Side-chain changes in a minibinder against a bacterial TIGR00725 family protein

The target, a TIGR00725 family protein: MMIGVIGGETCSPAEGESAFAVGRELAARGHTLVCGGRGGVMREACRGARSEDGVTVGILPGDDRADMNEFVTIPIVTGIGFARNTMIPRTADALVAVGGRYGTLSEIAFALIAGKPVVTMGSWDLTLPDGATAPLVSCDDAGAAIDACERLAAGAS

The starting minibinder, 84 residues long: QLAWLLDPEAAQWFLRLIQIVDIIMEARAKEEAAGLDPDVESPDDDEEDALIARMLKASPEEQRRLYPELRALLRRRFERRAAQ

Modelled complex:
Amino acid sequence: MMIGVIGGETCSPAEGESAFAVGRELAARGHTLVCGGRGGVMREACRGARSEDGVTVGILPGDDRADMNEFVTIPIVTGIGFARNTMIPRTADALVAVGGRYGTLSEIAFALIAGKPVVTMGSWDLTLPDGATAPLVSCDDAGAAIDACERLAAGAS
Amino acid sequence: QLAWLLDPEAAQWFLRLIQIVDIIMEARAKEEAAGLDPDVESPDDDEEDALIARMLKASPEEQRRLYPELRALLRRRFERRAAQ
């Protein structure tokens, strides 16, 4: 399946470790990584996937490949800037969000509106105004995160 | 699960969330067009985070009243960064 990994262009060491482990795990299971193709969480997830010879798709916001991280295997140059954040959740079968800020929040929101499962690792936790919890699955471990992606994507069909 | 996505009230909340995020994304796109890196840490980050956290918990009426404040914060961020 295609698994989106979303998070900040800069990340803490702990966020980087989580992103790497997620990328490695999904690639070891034969899944394809899709991300924004830039730094931080995206770079570390791509690096993890590449350690298992995984395919890494980078959907880049600029006019060329100049800002892509060195672990992207399939770059898609869009030229649409921040609007590219809608493409990752639309393309993925499920998403893992590692930390992140408002770009990550937009991708989570688009994913949920599109009916795509979202697993969070130290990322946003959203409570609806009526007190109900948004359908985000929190995980601390990459194996559990990919298990959740596989289970939730199967249930969504 | 999908039953949650079929709830009209939940869908409306997500649409309001997207409106907040669209304002932020528009501001970040303006910074990018001006040659600034929108992901670089800013002195304004803490104030922005606090306001957005308030808006996410707010009623629809309170959210609507907070949009001018959010826009003013984002304008000040842009003006400060563009002046450097």

The site centred on a helical stretch of the target running from Tyr102 to Ile113, against which the binder laid its first helix. Target Phe82 lay toward one end of that helix, and a target loop carrying Leu126, Leu128 and Pro129 toward the other. The binder's second helix met target Arg101 and Tyr102. All structures and outcomes described here were computed, and none was checked by experiment. Each design was made from, and compared with, the best one so far, called the working design.

The first design carried p.Val21Gly, in the binder's first helix, where valine had rested against target Leu105 and Ser106. Its affinity was estimated to be far lower than that of the starting design. No reliable bound arrangement emerged. Glycine has no side chain and favors helices poorly, so the change probably cost both packing and helix stability.

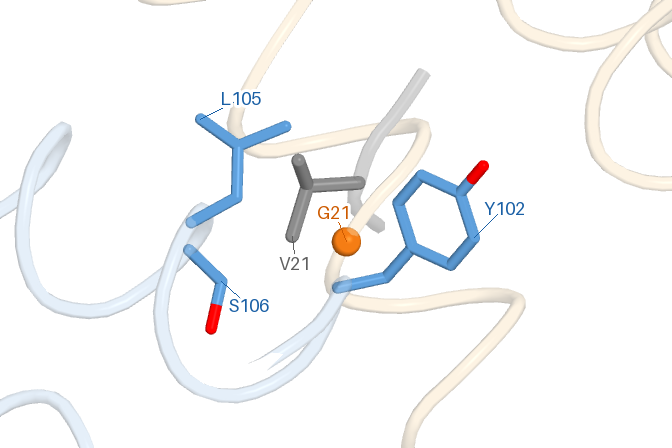
The p.Val21Gly change, with the old side chain in gray, the new residue in orange, and target Tyr102, Leu105 and Ser106 in blue. Here and below, any dashes link polar atoms that lie close in one sampled model; the discussion ignores those that don't recur across predictions.

The change p.Gln1Ser altered the binder's first residue, which had made no lasting contact with the target. The variant behaved in the prediction as a greatly improved binder and became the working design. Ser1 formed a backbone-to-backbone hydrogen bond with target Gly115, while binder Glu32 and Glu41 gained contacts with target Phe82 and Thr10, respectively. The smaller side chain may have let the terminal backbone settle against the target.

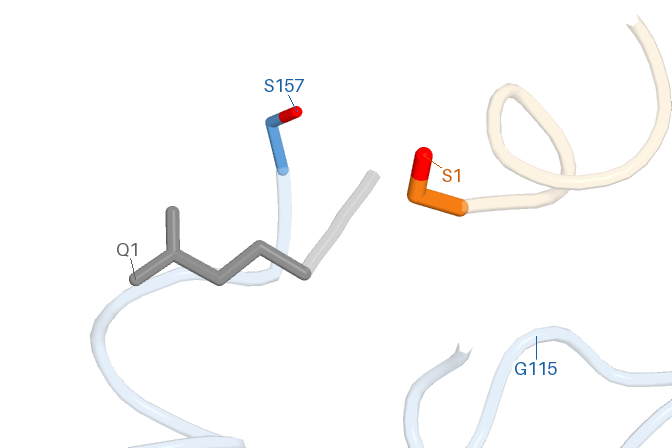
The p.Gln1Ser change near target Gly115 and Ser157, with the old binder superimposed on the new pose.

In the first helix, p.Trp13Lys replaced a ring that had nestled among target Leu112, Leu126, Leu128, Pro129 and Leu136. This appeared to leave predicted affinity far lower. The binder could no longer be placed with confidence, probably because a slender, charged lysine could not substitute for a broad aromatic surface in so nonpolar a pocket.

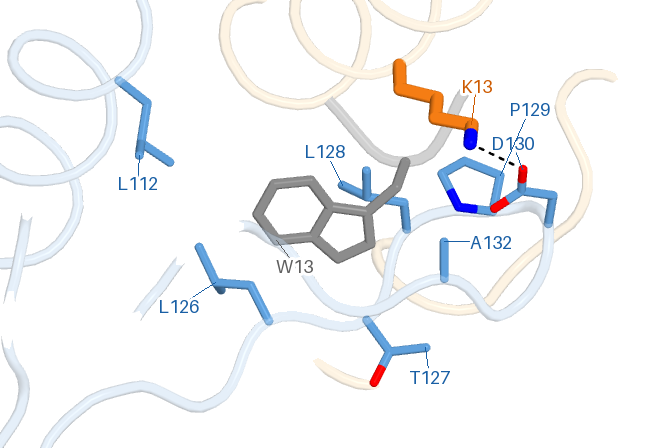
The p.Trp13Lys change among target Leu112, Leu126, Leu128 and Pro129.

Another design combined p.Met25Arg in the first helix with p.Glu48Lys in the second. Met25 had touched target Phe82, Ser106 and Phe110, while Glu48 had formed a salt bridge with target Arg101 and had leaned on and hydrogen-bonded to target Tyr102. Affinity was estimated to be far below that of the working design. The binder adopted a different pose, with Arg25 against target Val55 and Lys48 near the like charge of target Arg65. Charge in a largely nonpolar patch, or repulsion from target Arg101, could have disfavored the original pose, but the two effects could not be separated.

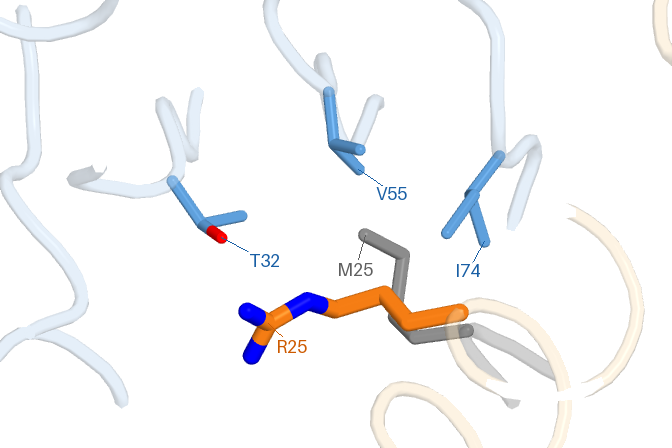
The p.Met25Arg change near target Thr32, Val55 and Ile74, with the old binder superimposed on the new pose.

The change p.Asp7Tyr fell in the loop before the first helix, where aspartate had only grazed target Gly131 and Ala132. The variant was modelled as a severely compromised binder. It had no dependable pose, and such faint original contacts did not explain the loss. Aspartate often caps the start of a helix, so tyrosine may have disturbed the binder's own structure.

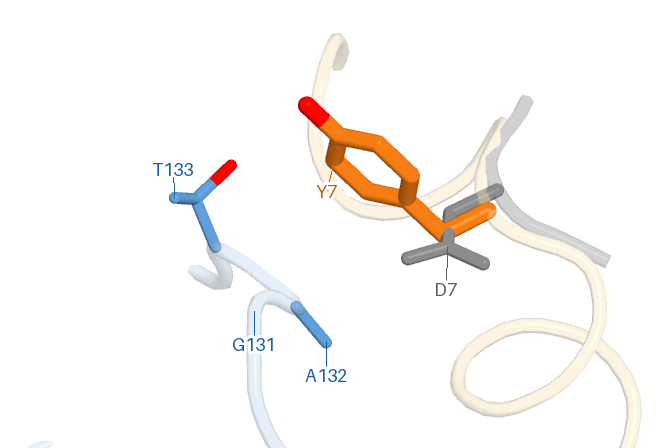
The p.Asp7Tyr variant laid onto the earlier pose, beside target Gly131, Ala132 and Thr133.

In the loop after the first helix, p.Asp39Lys reversed a charge that had paired with target Arg38 while lying near the similarly charged target Glu9. The reversal seemed to leave computed affinity much lower. No convincing complex was obtained, suggesting that any attraction to target Glu9 failed to compensate for turning a salt bridge into a repulsion.

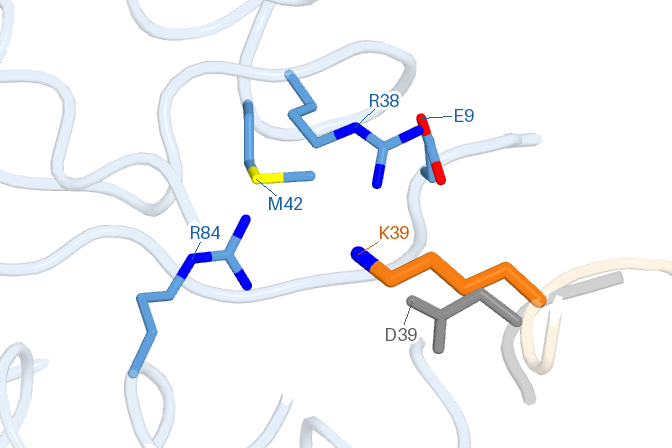
The p.Asp39Lys change with target Glu9, Arg38, Met42 and Arg84.

With p.Asp7Lys, a long, basic side chain replaced the loop aspartate that had brushed target Gly131 and Ala132. The variant's estimated affinity was far lower than that of the working design. Its position on the target was uncertain. Like tyrosine, lysine may have been unable to support the local backbone as a short polar residue could.

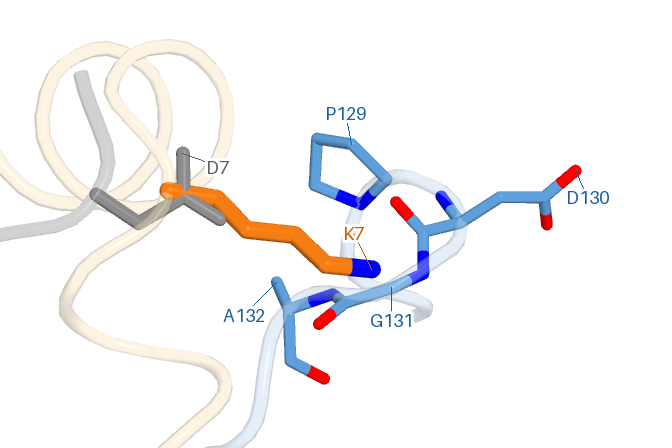
The p.Asp7Lys variant laid onto the earlier pose, beside target Pro129, Asp130, Gly131 and Ala132.

The change p.Leu17Gly removed a first-helix side chain that had lain against target Leu105 and Ala109. This variant behaved as a much poorer binder in the prediction. No trustworthy pose was found. As at binder position 21, one turn away, glycine presumably left a gap in the interface and loosened the helix.

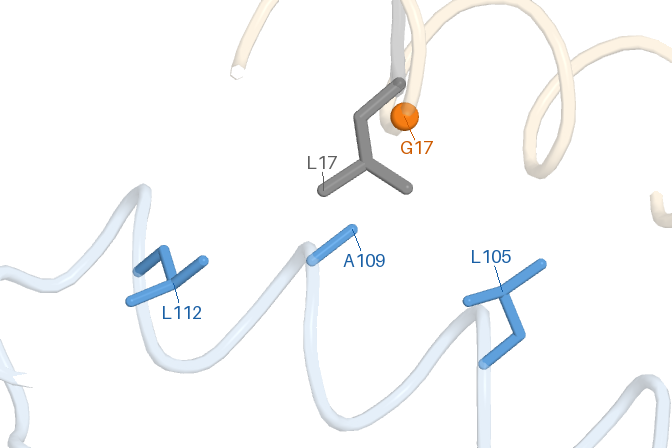
The p.Leu17Gly variant laid onto the earlier pose, with target Leu105, Ala109 and Leu112.

Farther along that helix, p.Arg28Ile replaced an arginine in glancing contact with target Asn85, Tyr102 and Gly103. The change appeared to raise predicted affinity, and it joined Ser1 in the working design. Ile28 packed against target Phe82 and Tyr102, whose rings plausibly suited a compact nonpolar neighbor. Distant contacts shifted too: binder Trp13 gained a hydrogen bond to the backbone of target Thr127, while binder Leu17 parted from target Leu105, so the benefit may not have been purely local.

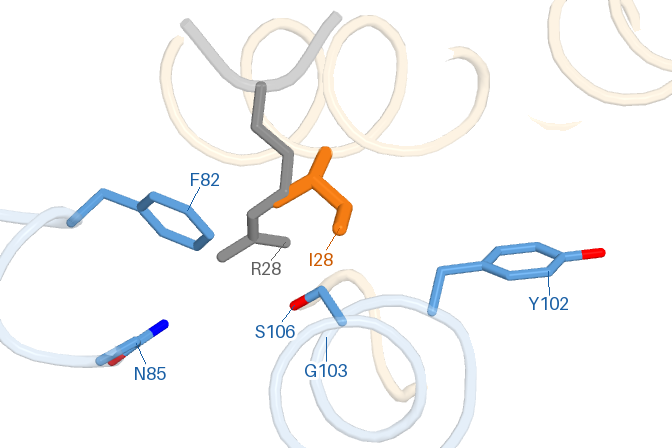
The p.Arg28Ile change among target Phe82, Asn85, Tyr102 and Gly103.

The next design paired p.Val21Arg with p.Glu48Lys. Binder Val21 had been touching target Ser106 and Ala109, and binder Glu48 had still engaged target Arg101 and Tyr102. Affinity was estimated to fall far short of the working design's. No reliable complex formed in the model. Arginine may have crowded the closely packed helices, and lysine may have repelled target Arg101, but neither was tested alone.

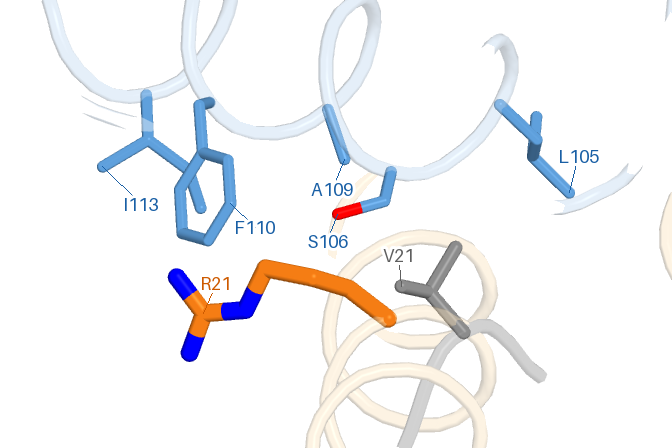
The p.Val21Arg change facing target Leu105, Ser106, Ala109, Phe110 and Ile113.

In the third helix, p.Leu74Arg replaced a leucine that had rested on target Tyr102. The variant was predicted to be a badly compromised binder. It could not be confidently positioned. A charged group was probably hard to accommodate where leucine had covered the ring, and it may also have upset packing among the binder's helices.

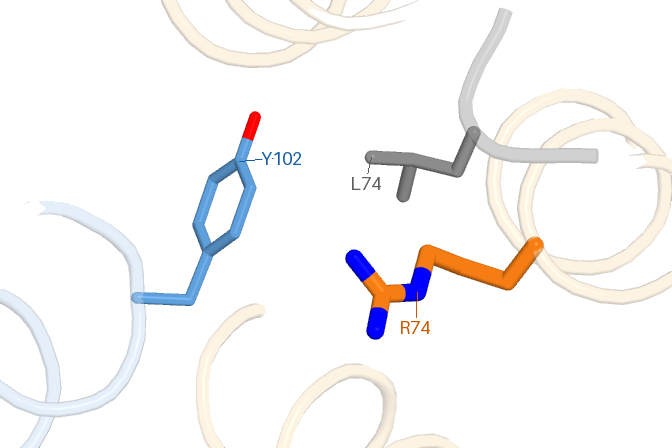
The p.Leu74Arg change beside target Tyr102.

Near the end of the first helix, p.Glu32Val exchanged a glutamate that had lain against target Phe82. This seemed to leave predicted affinity about where it was, and Glu32 was retained. Val32 only skimmed the ring, and binder Asp37 lost a hydrogen bond to the backbone of target Glu9, although binder Arg77 no longer sat near the like charge of target Arg101. Small losses and gains may have cancelled.

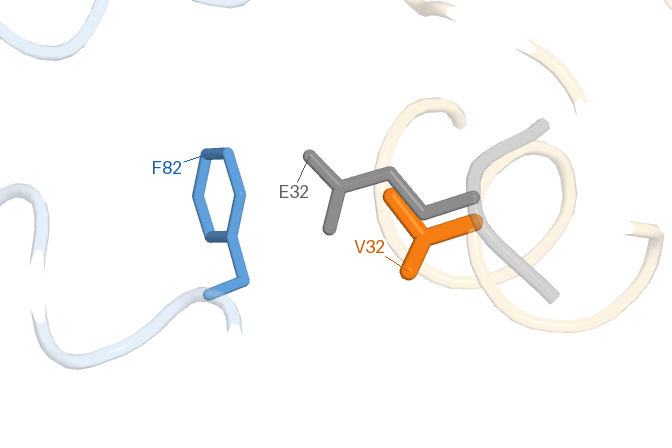
The p.Glu32Val change beside target Phe82.

In the second helix, p.Glu48Ile removed the glutamate that had formed a salt bridge with target Arg101 and both touched and hydrogen-bonded to target Tyr102. Estimated affinity was higher than that of the working design, and the change was carried forward with Ser1 and Ile28. Ile48 kept only the packing against the tyrosine, suggesting that nonpolar cover for the ring was worth more here than the polar bonds. Among other shifts, binder Leu17 regained target Leu105 and binder Asp37 paired with target Arg38, while binder Ile28 lost touch with target Tyr102.

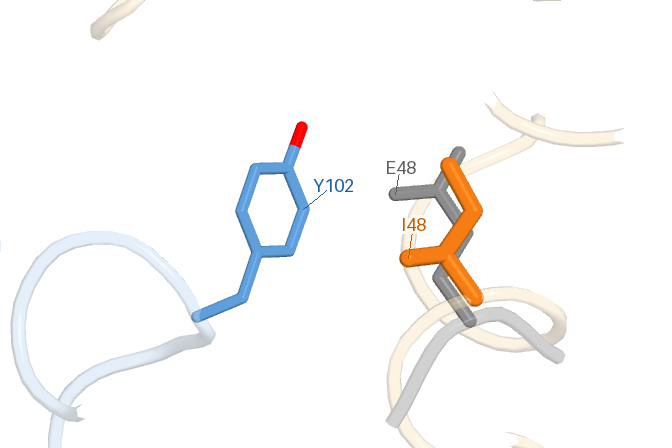
The p.Glu48Ile change beside target Tyr102, with the old binder superimposed on the new pose.

The change p.Asp7Ser put a neutral residue at the loop position that had lightly touched target Gly131 and Ala132. The variant was modelled as a binder roughly equivalent to the working design, which kept Asp7. Serine made the same faint contacts, so the negative charge appeared dispensable. Serine and aspartate both cap helices well, unlike tyrosine and lysine, which was consistent with a structural role for this position.

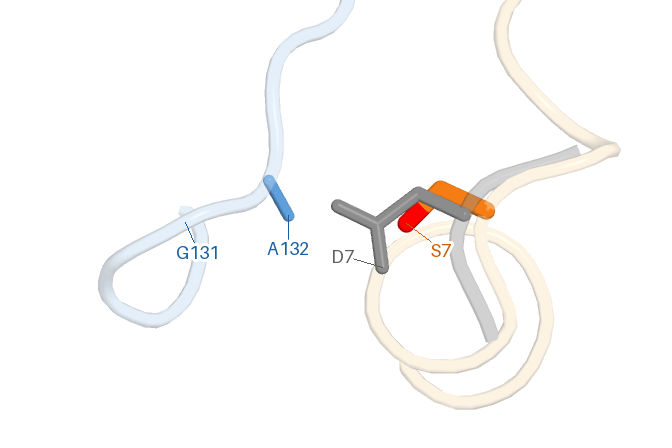
The p.Asp7Ser change next to target Gly131 and Ala132.

Another design combined p.Ile28Arg, restoring the original first-helix residue, with p.Leu74Phe in the third helix. Ile28 had packed against target Phe82, while Leu74 by now scarcely reached target Tyr102. Together the changes appeared to leave predicted affinity higher, and both entered the working design. Arg28 merely grazed target Phe82, Asn85, Tyr102 and Gly103, whereas Phe74 packed against target Tyr102, as did binder Asp45. Contact between the aromatic rings was a plausible explanation, particularly as isoleucine had earlier outperformed arginine at position 28, but no design isolated either change in this background.

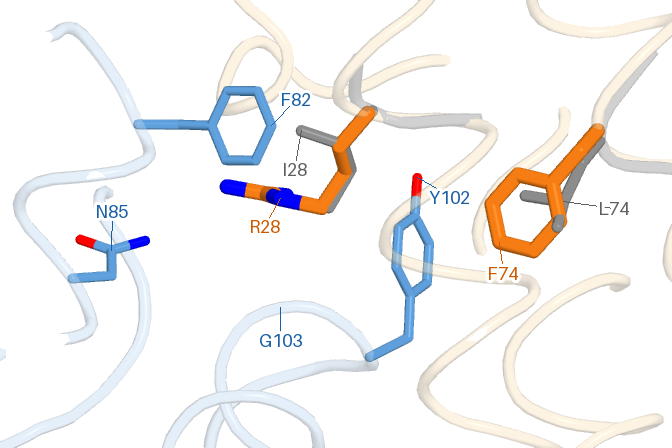
The p.Ile28Arg and p.Leu74Phe changes with target Phe82, Asn85, Tyr102 and Gly103.

In the first helix, p.Ile24Met replaced another neighbor of target Tyr102. The variant's affinity was estimated to be lower than that of the working design, so Ile24 stayed. Met24 reached target Leu105 as well as Tyr102, but binder Pro38 lost contact with target Phe82. The longer, more flexible side chain may have fitted less snugly despite its wider reach.

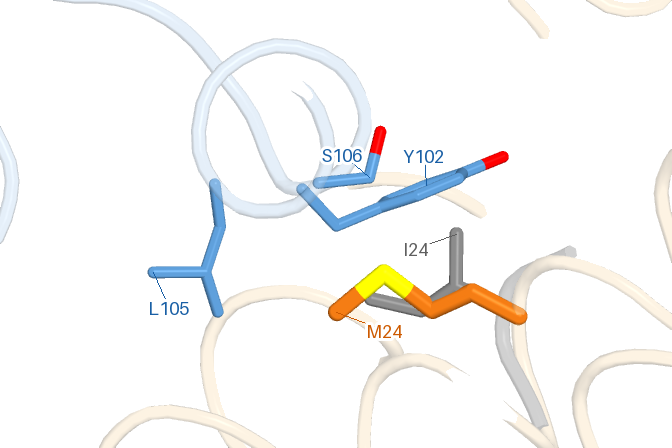
The p.Ile24Met change with target Tyr102, Leu105 and Ser106.

The change p.Asp49Gln neutralized a second-helix residue that had lain against target Arg101 and Trp124, forming a salt bridge with the former and a hydrogen bond to the backbone of target Tyr102. The variant behaved in the prediction much like the working design and was not adopted. Gln49 kept the packing but neither polar bond. Binder Asp45 paired with target Arg101 as binder Asp46 let go, so neighboring acidic residues may have been able to cover for one another.

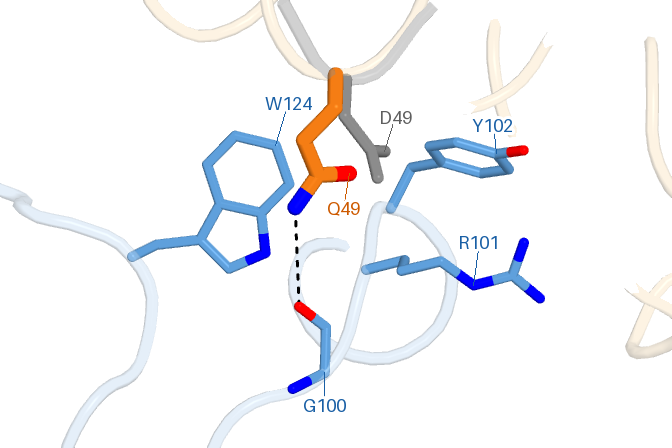
The p.Asp49Gln change among target Gly100, Arg101, Tyr102 and Trp124.

The best design overall carried p.Gln1Ser, p.Glu48Ile and p.Leu74Phe, with position 28 back at arginine. It was predicted to bind far better than the starting design, through a confidently modelled interface.

Its sequence was: SLAWLLDPEAAQWFLRLIQIVDIIMEARAKEEAAGLDPDVESPDDDEIDALIARMLKASPEEQRRLYPELRALFRRRFERRAAQ

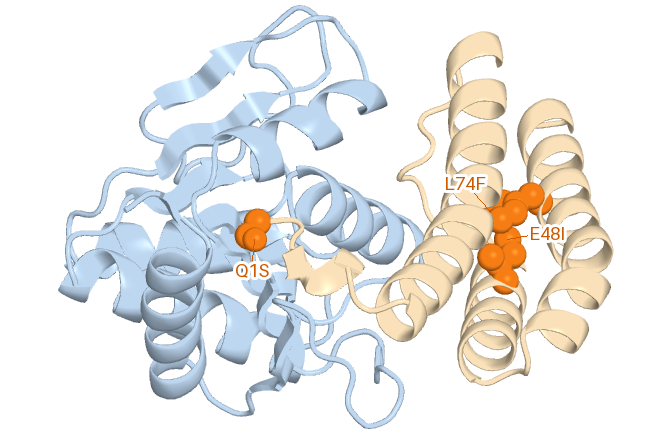
The whole final complex, with the target in pale blue, the binder in pale orange and the side chains that differ from the start as orange spheres.

Overall, the predictions favored a binder with a nonpolar face on its first helix: a large aromatic Trp13 in the target's leucine-rich pocket, and aliphatic Leu17 and Val21 against the target helix. Binder Phe14, Ile18 and Met25 extended that face, though none was varied alone. Around target Tyr102, the favored combination was branched Ile24 and Ile48 with aromatic Phe74. At the margins, the predictions favored serine at binder position 1, a short polar residue at position 7 and an acidic Asp39 facing target Arg38, while binder positions 32 and 49 tolerated valine and glutamine, respectively. They argued against glycine in the contact helix, tyrosine or lysine at position 7, methionine at position 24, and positive charge in the nonpolar interface or opposite target Arg38.